Q: The target is the sulfurtransferase complex subunit TusB from Halomonadaceae: MLHILNKPPHSDAAVQMLNALSNGDSVVLIEDGVQAALYPEWQGWATSAASIFMLAEDAISRGIHSIAITHGLPLIEMDGFVALTEQHEQIISWY

The starting minibinder is: QGERFSPRDFRRLMRMMRRLKDLDPKEKEKLIDELLKQMEIAFEFFNYEIARYKYKNPKSRKEYLNYKSLKFAFERFYPYLMEILRELKQ

In silico complex, binder last:
């Protein structure tokens, strides 16, 4: 399943998303969801259940792209985001 | 009643979006115009299904949540396409 999250890591949406992850899932953090780069302690970064990516365009527009690079956090371009929507049978959005 | 939007329709649109990187500017503009038209039709379908869904039955709730999720994704894709189109036309 592909999860799309646009809220910061302390939000109810982010907490609910983490509780719903299963092995083989992917997460794309968009809009304010890229704020997760500011919280290395976020439980999402510790998960082994899913691959978590931040949309690079939104990281750039919110001024956190260099922090994501410095911390080695996974970035994805829009083309890669669209590819993830094809690789999963279901999409669930958290907002 | 109205036009239906299927999982096959979604995958078709996603394949069209993935082709953008391989196209020259003229072809890219034409494909984006088509994508935006198809997404607008999809928005009308999603909005109709979301608006008429209230407290029906469990099967309707699953479809409702799916349409909300797809609409949310398209709300991110649409401005991305508009930005590319704006750059191509300047």
């Amino acid at each position: 399943m592909l999860h799309i999250l646009n809220k910061p890591p302390h939000s109810d949406a982010a907490v609910q998303m983490l509780n719903a992850l299963s092995n083989g899932d992917s997460v794309v953090l968009i809009e304010d969801g890229v704020q997760a780069a500011l919280y290395p302690e976020w439980q999402g970064w510790a998960t082994s259940a899913a691959s978590i990516f931040m949309l690079a365009e939104d990281a750039i527009s919110r001024g956190i792209h260099s922090i994501a690079i410095t911390h080695g956090l996974p970035l994805i371009e829009m083309d890669g985001f669209v590819a993830l929507t094809e690789q999963h049978e279901q999409i669930i959005s958290w907002y | 009643q109205g036009e239906r939007f299927s999982p096959r329709d979604f995958r078709r649109l996603m394949r069209m979006m993935r082709r953008l990187k391989d196209l020259d500017p003229k072809e890219k503009e034409k494909l984006i115009d088509e994508l935006l038209k198809q997404m607008e039709i999809a928005f009308e379908f999603f909005n109709y299904e979301i608006a008429r869904y209230k407290y029906k039955n469990p099967k309707s709730r699953k479809e409702y949540l799916n349409y909300k999720s797809l609409k949310f994704a398209f709300e991110r894709f649409y401005p991305y396409l508009m930005e590319i189109l704006r750059e191509l036309k300047q």

A: All structures and binding outcomes here are computer predictions, not measurements.

Q: The starting design is the template. Its R15 hydrogen-bonds through the backbone to target E86, while its S69 lies against target I92 and hydrogen-bonds to S93. What does R15→Y + S69→N do to binding?

A: Predicted binding is greatly reduced. Binder Y15 keeps the backbone bond, and N69 bonds to the target backbone at I91 and S93, so the contacts don't explain the loss.

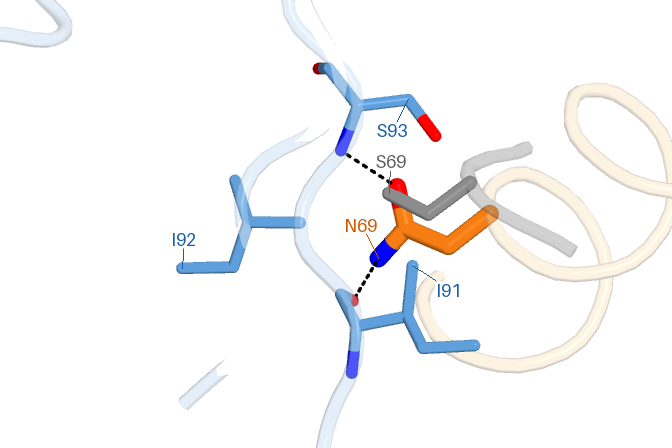
S69→N near target I91, I92 and S93, with the old side chain gray, the new one orange and target residues blue. Here and below, any dashes link polar atoms that lie close in one sampled model; some don't hold up in repeat predictions, and the text doesn't count them.

Q: Binder M14 rests on target V82, T85 and E86. Binder R76 touches target I30 and M78 and forms salt bridges with E57 and D58. Does M14→K + R76→H gain or lose affinity?

A: It loses much of its predicted affinity, and no reliable pose emerges. Histidine, short and mostly neutral, probably cannot replace those salt bridges, though the lysine may also hurt.

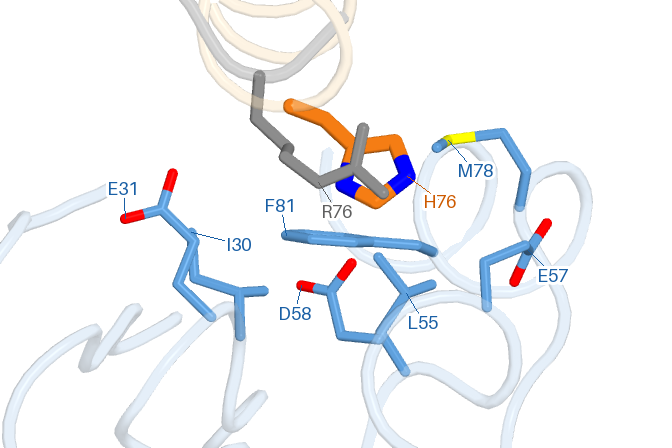
R76→H near target I30, E57, D58 and M78.

Q: Binder F72 nestles among target I4, N6, I30, S93 and Y95. Which way does M14→T + F72→Y shift affinity?

A: Sharply downward, in the prediction. Binder Y72 hydrogen-bonds to target N6 and E31 but leaves S93 and Y95, while binder T14 only grazes methionine's former partners. The new bonds apparently cannot repay the lost packing.

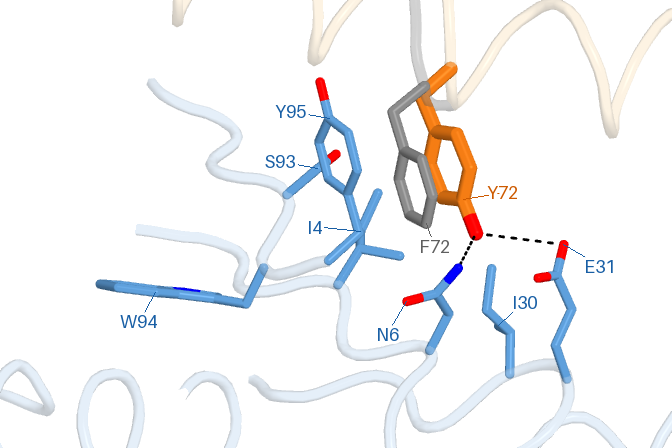
F72→Y near target I4, N6, I30 and E31.

Q: Binder R18 lies across target V82 and A83 and pairs with E86, while binder A73 just brushes target I4 and S93. Would R18→Q + A73→E make a poorer binder?

A: Yes, a far poorer one is predicted, with no dependable pose. Glutamine cannot form a salt bridge, and glutamate may bury a charge beside the target's nonpolar I4.

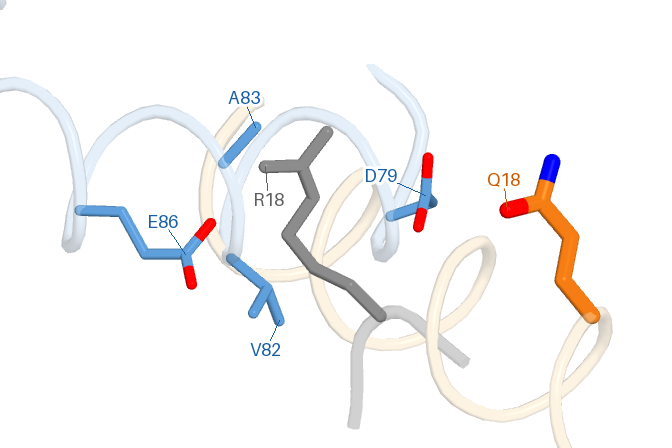
R18→Q, overlaid on the template's pose, near target V82, A83 and E86.

Q: Binder K68 hardly reaches target Y95, and binder F77 sits against target M78, F81 and V82. What is the consequence of K68→F + F77→W?

A: Much weaker predicted binding. Binder F68 settles on target Y95, and the tryptophan adds target T85. However, binder F10 and M14 both lose T85, and F10 also loses target I91, so the added bulk may displace the binder's first helix.

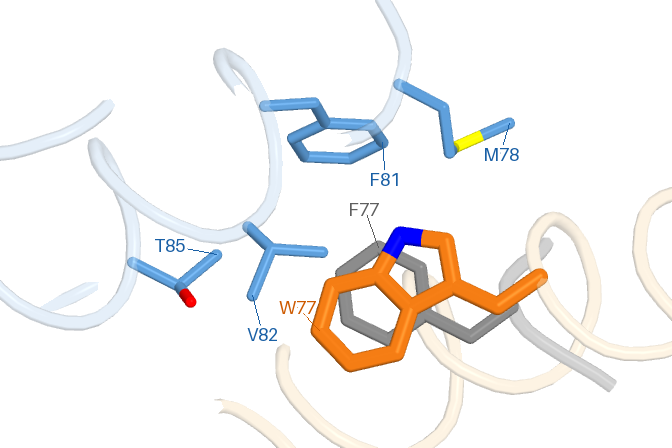
F77→W near target M78, F81, V82 and T85.

Q: Binder L70 skims target I91, and binder R76 pairs with target E57 and D58. Is affinity gained or lost with L70→R + R76→Y?

A: Predicted affinity is lost, by a wide margin. The pose is uncertain, but removing the positive charge beside two target acids is a plausible cause.

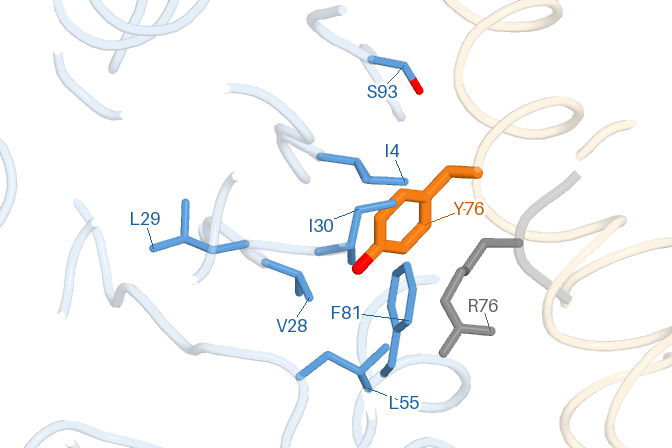
R76→Y, overlaid on the template's pose, near target I30, L55 and F81.

Q: Binder R18 pairs with target E86, and binder F72 fills the patch around target I4 and I30. Where does R18→I + F72→L move affinity?

A: Predicted affinity drops steeply. Binder I18 touches target A83 and E86 without a salt bridge, and binder L72 keeps only target S93. Binder K21 also loses its bridge to target D79. Lost charge pairing and lost ring packing probably both matter.

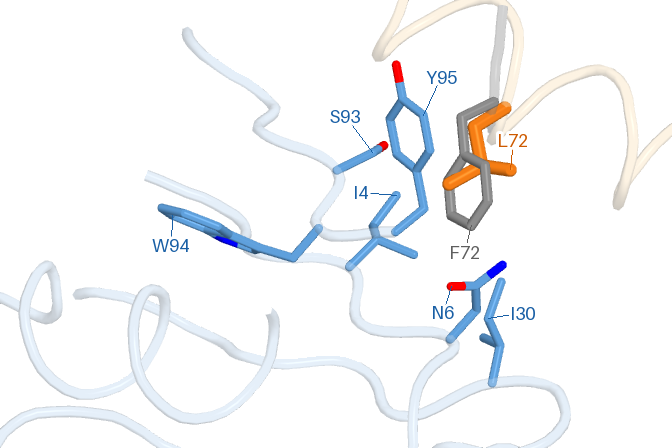
F72→L near target I4, I30, S93 and Y95.

Q: Suppose F72→M + R76→T replaces that same ring and the arginine facing target E57 and D58. Is the binder poorer?

A: Yes, much poorer by prediction, with no trustworthy pose. Flexible methionine may fill the ring's space badly, and threonine is short and uncharged.

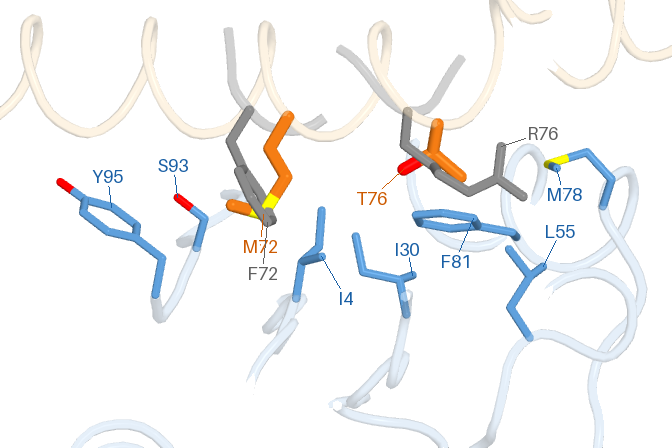
F72→M + R76→T near target I4, I30, M78 and Y95.

Q: Binder M14 covers target V82, T85 and E86, and binder K21 pairs with target D79. How does M14→N + K21→N affect binding?

A: Modelled binding is greatly reduced. Binder N14 loses target T85, and binder N21 scarcely reaches target D79. Short, neutral amides seem to offer too little nonpolar surface and no charge pairing.

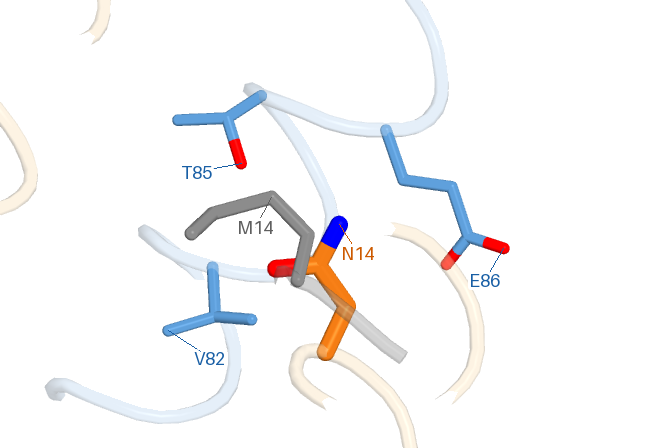
M14→N near target V82, T85 and E86.

Q: Binder K68 only grazes target Y95, as binder A73 does target I4 and S93. Does K68→R + A73→V lose or gain affinity?

A: It gains predicted affinity, and this candidate becomes the template. Binder R68 lies against target Y95 and hydrogen-bonds to it, while binder V73 lightly touches target I4, T85, I91 and S93. Binder L70 and F77 gain packing, though R76 loses some. Arginine's flat, hydrogen-bonding tip probably suits tyrosine, and valine may fill a gap, but their contributions cannot be separated.

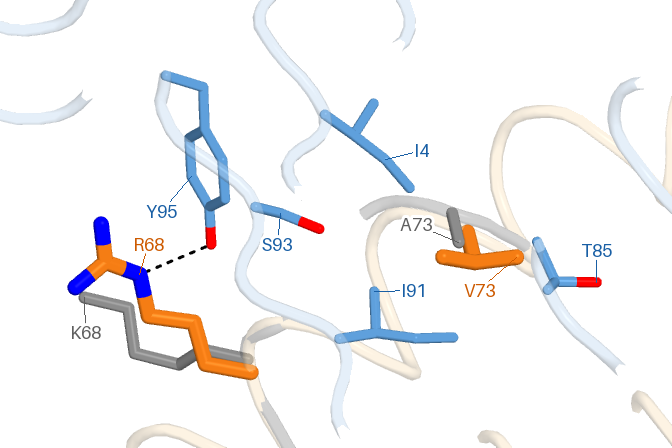
K68→R + A73→V near target I4, T85, I91, S93 and Y95.

Q: In this template, R11 brushes target E86 and E89, and binder L70 rests on target I91. In which direction does R11→L + L70→M shift affinity?

A: Far downward, as modelled. Binder L11 meets target E86, but binder M70 makes no lasting contact. Losing the packing on target I91 and removing a positive charge near two acids could both contribute.

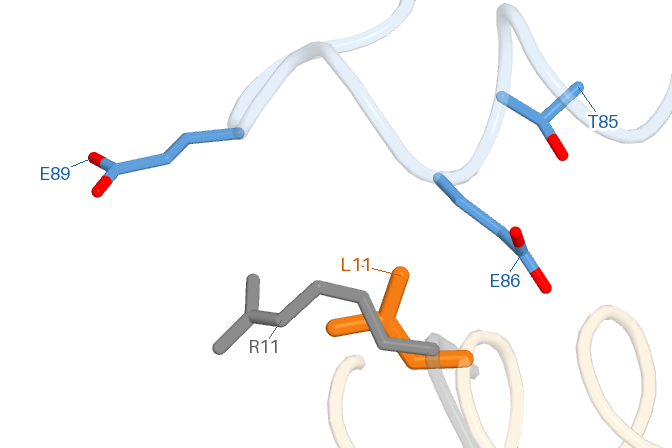
R11→L near target T85, E86 and E89.

Q: Binder R68 holds target Y95, and binder Y80 leans on target M78. Would R68→V + Y80→V weaken the binder?

A: Yes, it is predicted to be far weaker, and its pose is unresolved. Valine is probably too short to reach either partner.

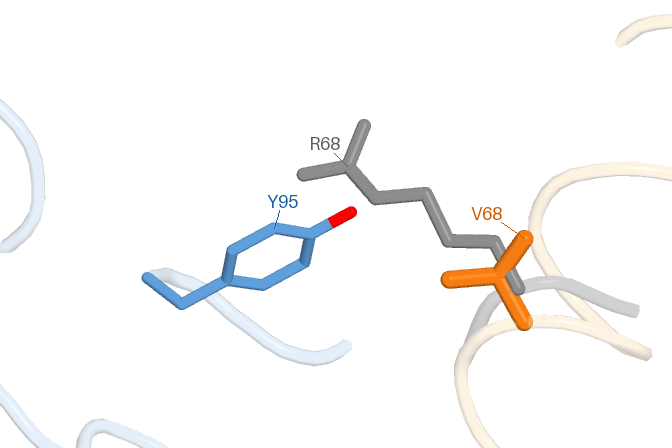
R68→V near target Y95.

Q: Binder M14 still covers target V82, T85 and E86, and binder R76 still bridges to target E57 and D58. What follows from M14→I + R76→Y?

A: Greatly reduced predicted binding. Binder I14 keeps only target V82. Binder Y76 contacts target I30, L55, M78 and F81 and hydrogen-bonds to D58, but the salt bridges are gone. Extra packing seems a poor substitute for charge here.

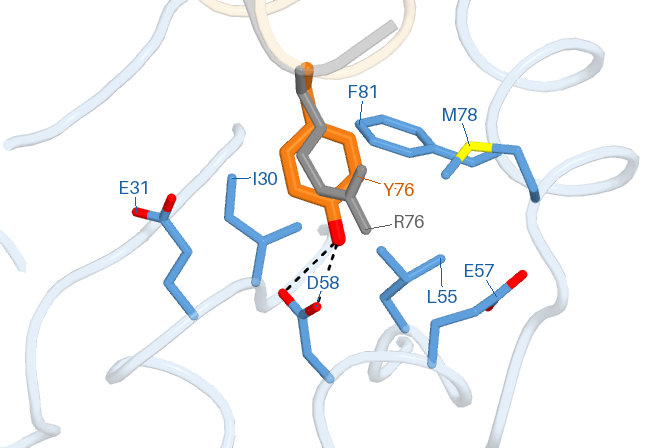
R76→Y near target I30, L55, D58, M78 and F81.

Q: With binder M14 on that same patch and binder Y80 against target M78, does M14→I + Y80→W gain or lose affinity?

A: It is predicted to gain, and both mutations enter the template. Binder I14 sits on target T85 and E86, while binder W80 spans target M78 and V82. Binder R11 also gains a hydrogen bond to the target backbone at T85. The larger ring may cover the nonpolar surface better, though neither mutation appears alone. Since isoleucine is tolerated here, R76→Y is the likelier cause of the previous candidate's loss.

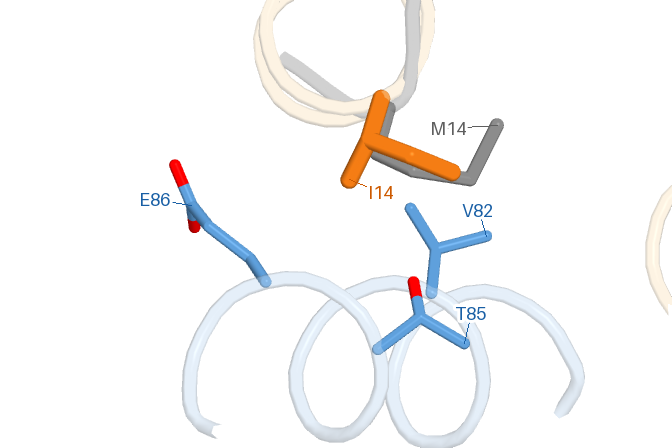
M14→I near target V82, T85 and E86.

Q: Binder R11 now bonds to the target backbone at T85, H88 and E89, and binder F72 retains its original contacts. Which way does R11→Q + F72→I move affinity?

A: Downward, by prediction. Binder Q11 only skims the target, and binder I72 keeps target S93 and Y95 but loses I4, N6 and I30. Both replacements probably lack the necessary reach.

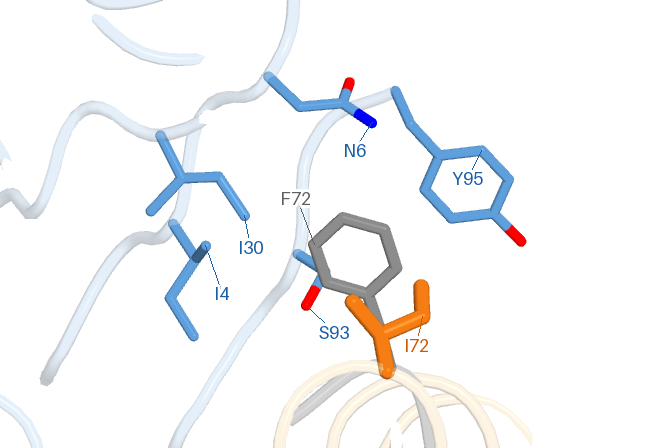
F72→I near target I4, N6, I30, S93 and Y95.

Q: Binder R11 makes those backbone bonds, while binder R76 pairs with target E57 and D58 and touches M78. Would R11→K + R76→K give a poorer binder?

A: No, it is predicted to be about as good, and the template stays. Binder K11 bonds to the target backbone at T85, E86 and H88. Binder K76 touches target I30 and pairs with E31 and D58. A long, positive side chain appears sufficient at both positions.

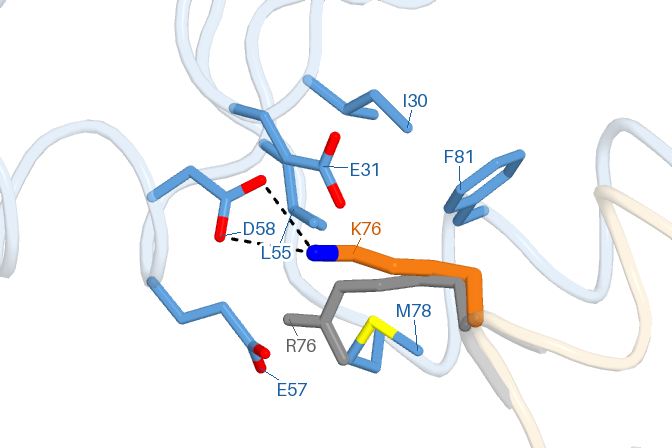
R76→K near target I30, E31, E57 and D58.

Q: Binder E63 has no persistent target contact, unlike R76 with its salt bridges. What is the effect of E63→N + R76→K?

A: Predicted binding is essentially unaltered, so the template is kept. Binder N63 makes no stable contact either, and binder K76 again pairs with target E31 and D58. Charge seems to matter more there than arginine's shape.

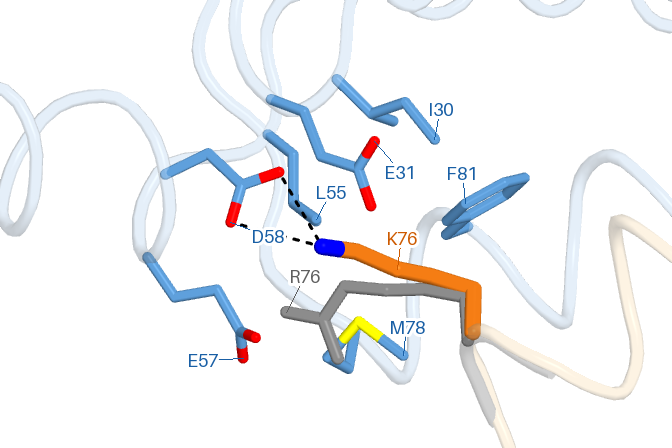
R76→K near target E31, E57, D58 and M78.

Q: Binder R11 holds the target backbone, and binder R18 lies over target V82 and A83 while pairing with E86. Does R11→Y + R18→F lose or gain affinity?

A: It loses heavily in the prediction, with no reliable pose. The rings remove two positive charges near target E86 and E89 and probably cannot reproduce the arginines' bonds.

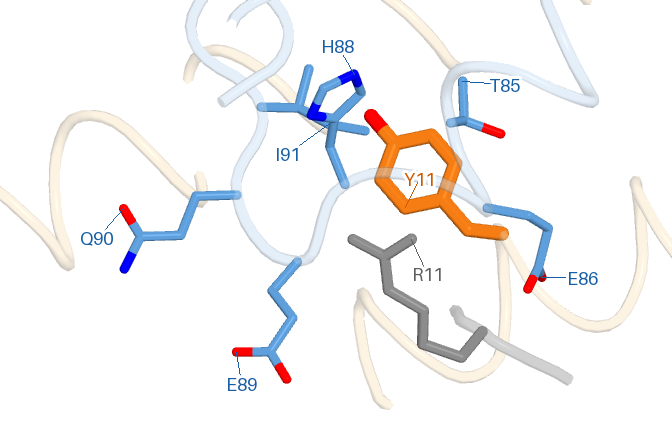
R11→Y near target T85, E86, H88 and E89.

Q: Which design is best overall?

A: The template carrying M14→I + K68→R + A73→V + Y80→W, which has a confidently modelled interface and is predicted to bind far better than the start: QGERFSPRDFRRLIRMMRRLKDLDPKEKEKLIDELLKQMEIAFEFFNYEIARYKYKNPKSRKEYLNYRSLKFVFERFYPWLMEILRELKQ

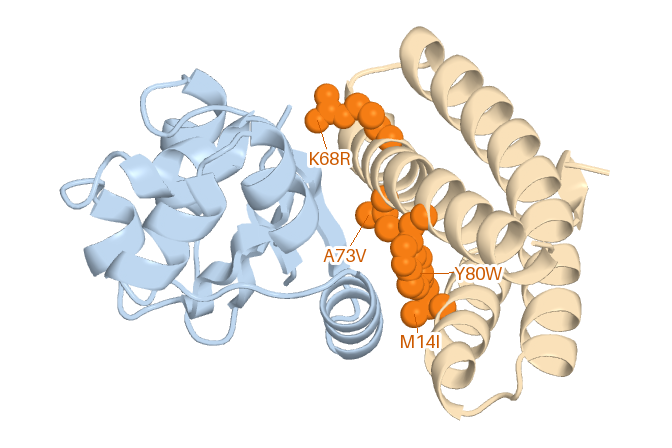
The final complex, with the target pale blue, the binder pale orange and side chains that differ from the start as orange spheres.

Q: What does this target want from a binder?

A: The predictions favor aromatic packing flanked by long, positive side chains. On the binder's third helix, that means F72 against target I4, N6, I30, S93 and Y95, with binder F77 and W80 over the nonpolar patch around target M78 and V82. Binder position 76 takes arginine or lysine for the acids around target D58. Binder R68 on target Y95 is favored together with a small, nonpolar V73 on the binder, while its S69 and L70 hold the target strand from I91 to S93.

On the binder's first helix, the predictions favor arginine or lysine at 11 to bond to the target backbone near T85 and H88, a nonpolar residue at 14 against target T85, and arginine at 18 to pair with target E86.

Because the mutations come in pairs, individual causes remain inferences. Still, the predictions disfavor every candidate that removes the positive charge at binder positions 11, 18, 21, 68 or 76, puts a polar residue at 14, or replaces F72, even when new contacts appear in exchange.